Shaping a nanobody against a PemK/MazF family toxin

A surface that mixes hydrophobic side chains with exposed backbone poses a double problem: a binder must cover the greasy parts while offering hydrogen bonds to the polar groups it buries. The target here, a type II toxin-antitoxin system PemK/MazF family toxin from Actinomycetes, has such a site, with leucine-rich helices beside strands bearing glycines and a tryptophan. All structures and binding outcomes below are computed, and none has been checked by experiment.

Target sequence: MRRGEVWDYRSISRTRRVLVVSAEALNTAGVPIIVDVTDIEPGSPALLLLAVGLGTELGGWARCRSISTGDPARFETLVGRASVEAMEQVDMALSAALSL

Starting nanobody: QVQLVESGGGLVQPGGSLRLSCAASGFSFSGDYRVTMGWFRQAPGQGLEAVAAIIVNDGSTYYADSVKGRFTISRDNSKNTLYLQMNSLRAEDTAVYYCAAAVGRLSEPYYQKNYWGQGTLVTVSS

Residues are numbered sequentially along each chain, without an antibody scheme. Mutations are always in the binder, and each step is compared with the working design, the best so far.

We begin with Y110V+Y111S in CDR3. Y110 lies against target D39, G55, T56, G60 and W61, while Y111 hydrogen-bonds to target T56 and E57. Relative to the starting design, the pair strengthens the predicted association and is carried forward. V110 gives up target D39 but keeps the backbone pairing with L54 and G55. S111 only grazes target G55, and binder Q112 gains a hydrogen bond to target W61. Smaller side chains may let the loop settle better.

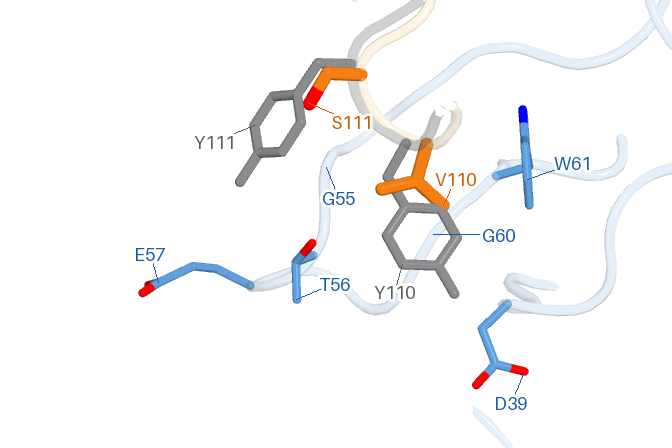
Y110V+Y111S, with old side chains in gray, new ones in orange, and target residues including G55, T56 and W61 in blue. Here and below, any dashes link polar atoms that lie close in one sampled model; the description keeps to bonds found in a majority of the models.

Next comes Y62A+V110L. Y62 in CDR2 rests on target P45 and A46, and V110 pairs with the backbone of target L54 and G55. The modeled complex suggests much looser binding. A62 scarcely reaches target P45, and L110 loses the backbone pairing. Either loss could be responsible.

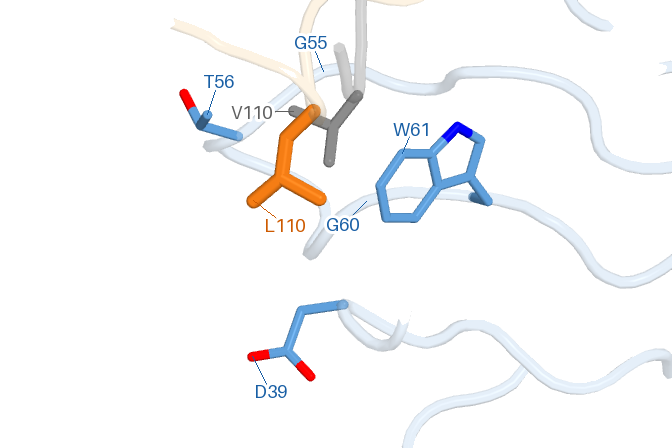
V110L beside target G55, T56, G60 and W61.

V110T+K113N changes the same valine, along with a lysine that forms a salt bridge to target E85. With these mutations, the nanobody is predicted to bind better, and this becomes the working design. T110 keeps the backbone pairing and adds hydrogen bonds to the side chain and backbone of target T56. N113 trades the salt bridge for a hydrogen bond to target Q89, and binder Y62 slips off target P45. Threonine adds a hydroxyl within valine's shape, which plausibly suits this polar edge, though either mutation could supply the gain.

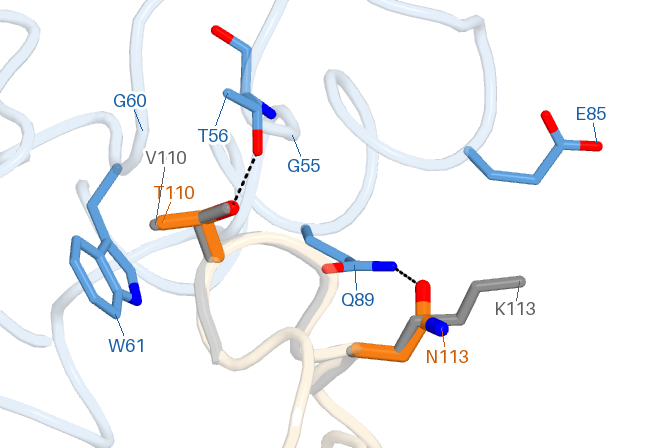
V110T+K113N with target G55, T56, W61, E85 and Q89.

S60K+A102Y replaces small residues: S60 brushes target P45, and A102 brushes target L48 and L49. The change is predicted to hurt binding badly. No reliable bound arrangement emerges, so there are no new contacts to read. One possibility is that tyrosine has no room beside the target's leucines.

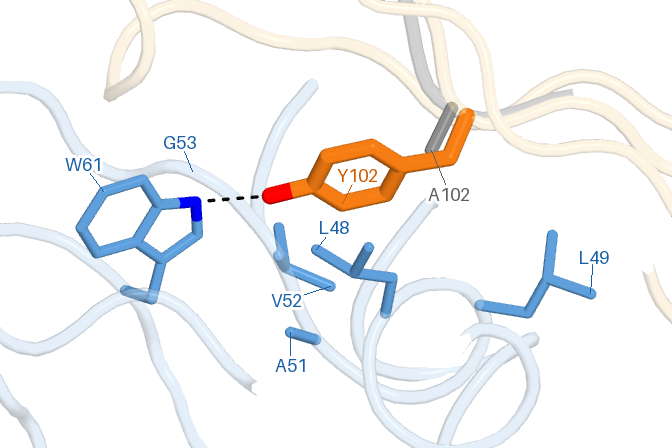
A102Y near target L48, L49, A51 and W61.

In R34L+I54W, the CDR1 arginine starts in a salt bridge with target E41, while I54 lies at the fringe of target P45. The variant is expected to fall short of the working design. L34 only skims target E41 and L48, and W54 gains no real contact. The lost charge pairing is the likeliest cause.

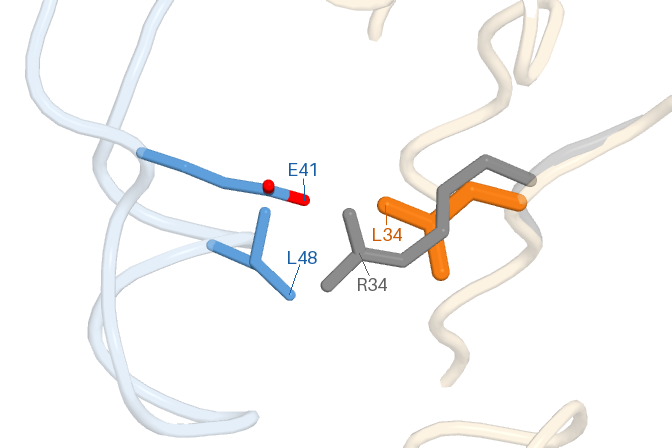
R34L with target E41 and L48.

Now take M37F+N114H. M37 hardly meets target L49, whereas N114 hydrogen-bonds to the backbone of target A51 and, through its own backbone, to target Q89. The computed call is that binding is sharply down. F37 stays peripheral, H114 adds contacts with target L49 and V52, and binder Q112 loses its hydrogen bond to target W61. These contacts do not readily explain so large a drop.

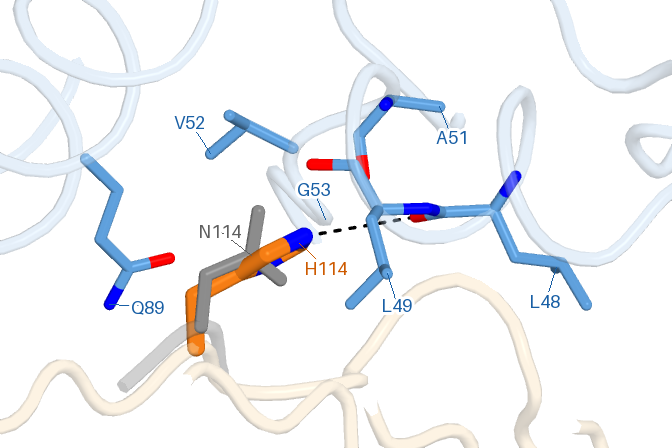
N114H among target L49, A51, V52 and Q89.

T110Y+N114S alters the side chains that hydrogen-bond to target T56 and A51, respectively. Relative to the working design, it greatly weakens the predicted association. Y110 reaches target D39 but loses the hydrogen bonds to T56 and L54, and S114 no longer bonds to target A51. The extra aromatic surface probably cannot repay these polar losses.

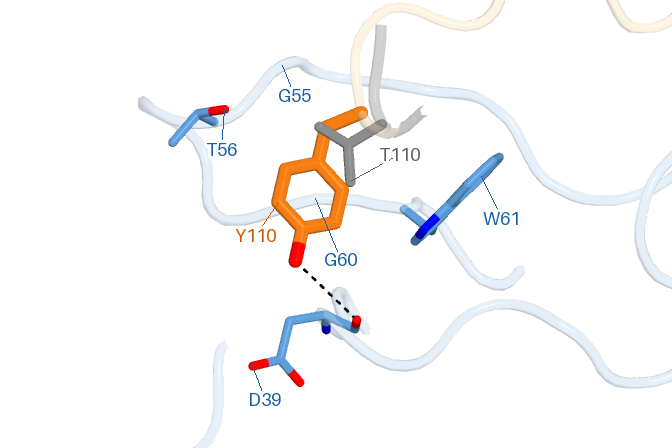
T110Y with target D39, G55, T56 and W61.

I54L+T61E changes CDR2 residues that only graze target P45. The modeled complex suggests essentially unchanged binding, and the working design stays as it is. L54 and E61 of the binder remain just as marginal, which may be why even a new charge is tolerated.

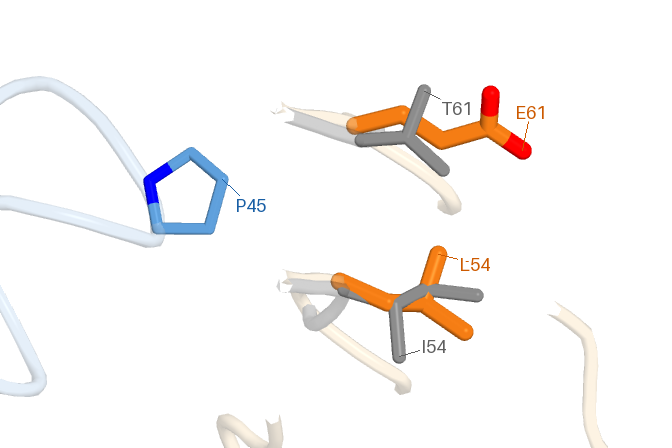
I54L+T61E near target P45.

R34Y+Q112L pairs a mutation at the salt bridge to target E41 with one in CDR3. Q112 hydrogen-bonds to the backbone of target L48 and A51, and both rests on and bonds to target W61. If these mutations are made, the nanobody is predicted to bind far worse. It finds no dependable placement on the target. Leucine cannot replace the amide's hydrogen bonds, which may compound the loss of the arginine.

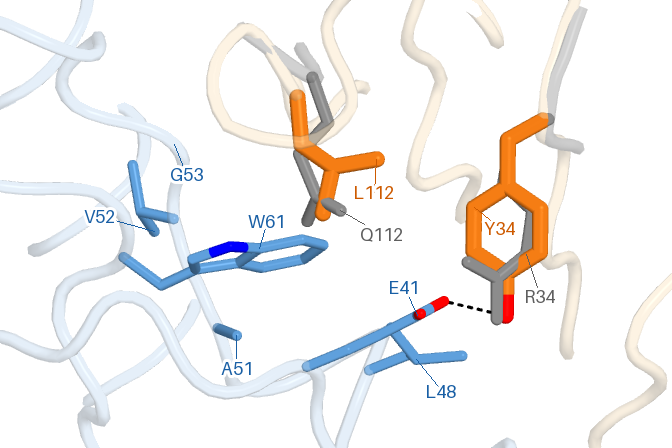
R34Y+Q112L with target E41, L48, A51 and W61.

In Y62F+A102V, the tyrosine sits on target A46 and the alanine lightly touches target L48 and L49. The change hurts predicted binding severely. F62 keeps its contact and V102 presses on target L49, but binder Q112 loses its bond to the backbone of target L48. Bulk at 102 may disturb that glutamine, although the missing tyrosine hydroxyl could also matter.

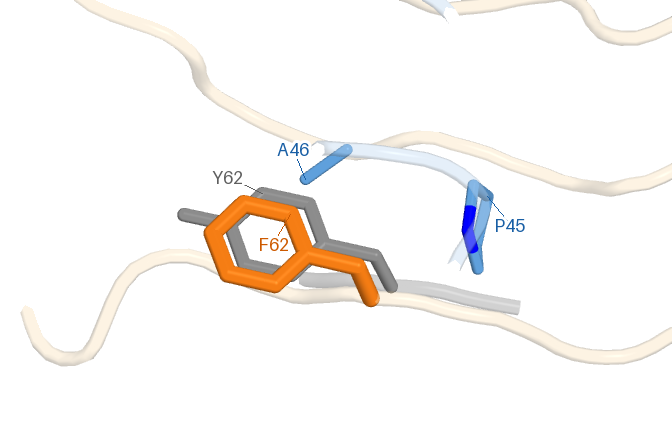
Y62F beside target P45 and A46.

Q112Y+N113E replaces the glutamine held by target L48, A51 and W61 and the asparagine bonded to target Q89. The variant is expected to fall far short of the working design. With no trustworthy model of the complex, the cause is uncertain, but a rigid ring is unlikely to reproduce glutamine's bonding geometry.

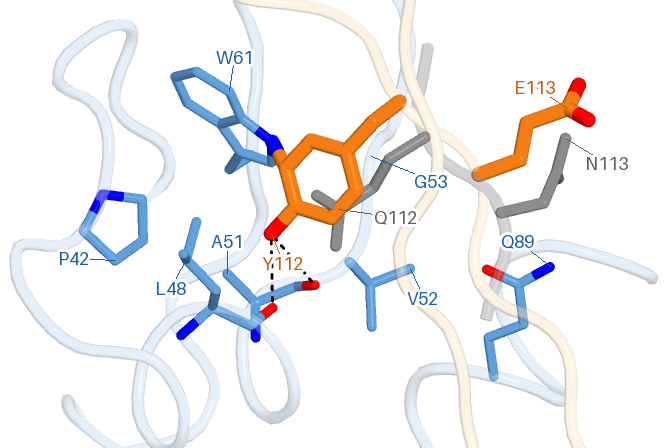
Q112Y+N113E with target L48, A51, W61 and Q89.

T110Q+N113S puts other polar side chains in place of those bonded to target T56 and Q89. The prediction here is that binding is down. Q110 keeps the backbone pairing and the bond to the side chain of target T56, but not the bond to its backbone. S113 hardly reaches target Q89. Side-chain length appears to matter as well as polarity.

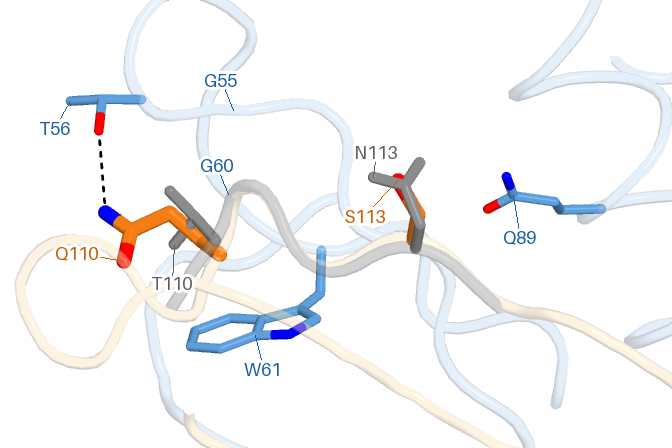
T110Q+N113S with target G55, T56, W61 and Q89.

R34E+A53I reverses the charge facing target E41 and enlarges a CDR2 alanine lying against target P45. The pair greatly weakens the computed association, leaving no credible binding geometry. Repulsion between the glutamates and crowding at the proline are both plausible, and this step cannot separate them.

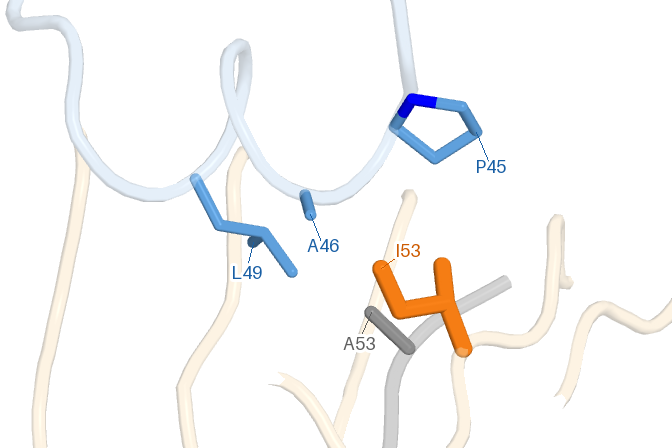
A53I near target P45, A46 and L49.

R34P+A101S changes the partner of target E41 and an alanine that just brushes target L49. The modeled complex suggests far looser binding. P34 makes no lasting contact, and S101 stays marginal. Farther away, binder L48 loses its hold on target S95 and L100, and binder P109 leaves target W61. Proline may reshape CDR1 and shift the whole nanobody, though serine could contribute.

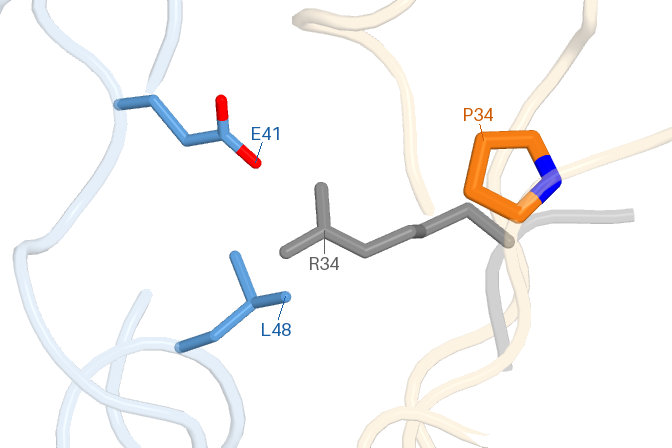
R34P with target E41 and L48.

Q112R+N114I replaces both amides that hydrogen-bond to the backbone of target A51. With these mutations, the nanobody is predicted to bind much worse. R112 gains a salt bridge to target E41 and a backbone pairing with G53, while I114 lies against target L49 and V52. The bonds to the backbone of target L48 and A51 vanish, however, and the new contacts apparently cannot compensate.

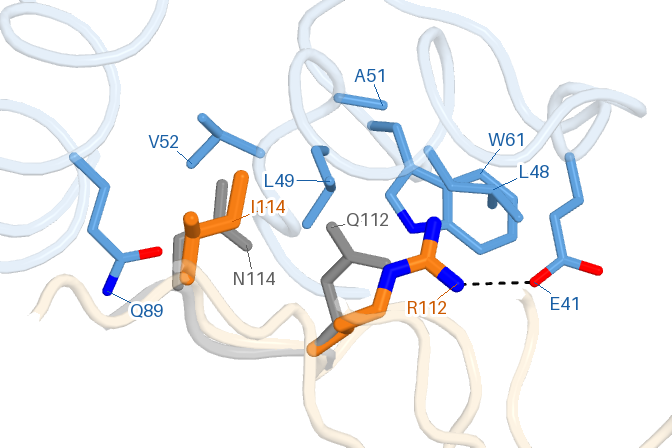
Q112R+N114I among target E41, L48, A51, W61 and Q89.

T110Y+N114P revisits the threonine bonded to target T56 and the asparagine bonded to target A51 and Q89. The change is predicted to hurt binding greatly. Y110 again loses the bonds to target T56 and L54. P114 touches target V52 and Q89 without hydrogen bonding, and binder Q112 also lets go of target A51. Proline has no backbone NH to donate, which likely adds to the losses at 110.

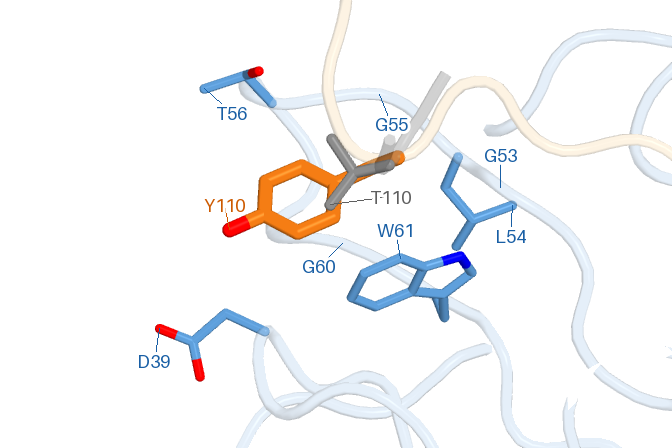
T110Y beside target D39, L54, G55, T56 and W61.

R34N+Y62V shortens the residues that meet target E41 and A46. The computed call is that binding is down. N34 only skims target E41, V62 touches target P45 in place of A46, and binder F40 loses contact with target L50. The missing salt bridge is again a likely contributor.

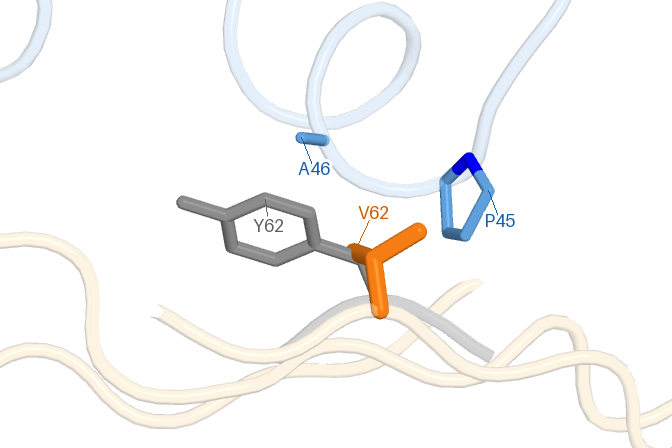
Y62V with target P45 and A46.

The best design overall carries Y110T+Y111S+K113N relative to the start. It is predicted to bind better than the starting nanobody, and its interface is modeled with confidence.

Final sequence: QVQLVESGGGLVQPGGSLRLSCAASGFSFSGDYRVTMGWFRQAPGQGLEAVAAIIVNDGSTYYADSVKGRFTISRDNSKNTLYLQMNSLRAEDTAVYYCAAAVGRLSEPTSQNNYWGQGTLVTVSS

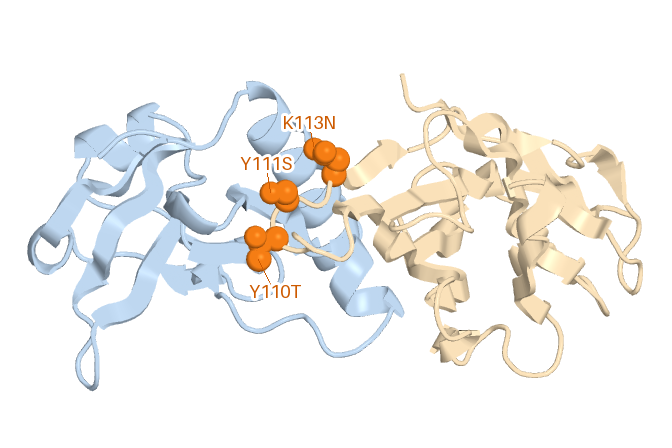
The final complex, with the target in pale blue, the binder in pale orange, and the side chains changed by Y110T+Y111S+K113N as orange spheres.

Against this target, the predictions favor a CDR3 that satisfies exposed backbone with precisely sized polar side chains. That means threonine at binder position 110 for target L54, G55 and T56, glutamine at 112 for target L48, A51 and W61, and asparagine at 114 for target A51 and Q89. A small serine at 111 and an asparagine at 113 accompany them, and arginine at 34 pairs with target E41. Binder T36, F40, L48, I55 and W116 cover the target's helices, though none of them is varied here.

The predictions also favor keeping tyrosine at binder position 62 and alanine at 53 and 102. They disfavor added bulk at 53, 102 or 110, replacing the amides at 112 or 114, and removing the positive charge at 34. Because every step combines mutations, each preference is an inference from pairs. The recurring pattern is that extra contact does not make up for lost hydrogen bonds to the target's backbone.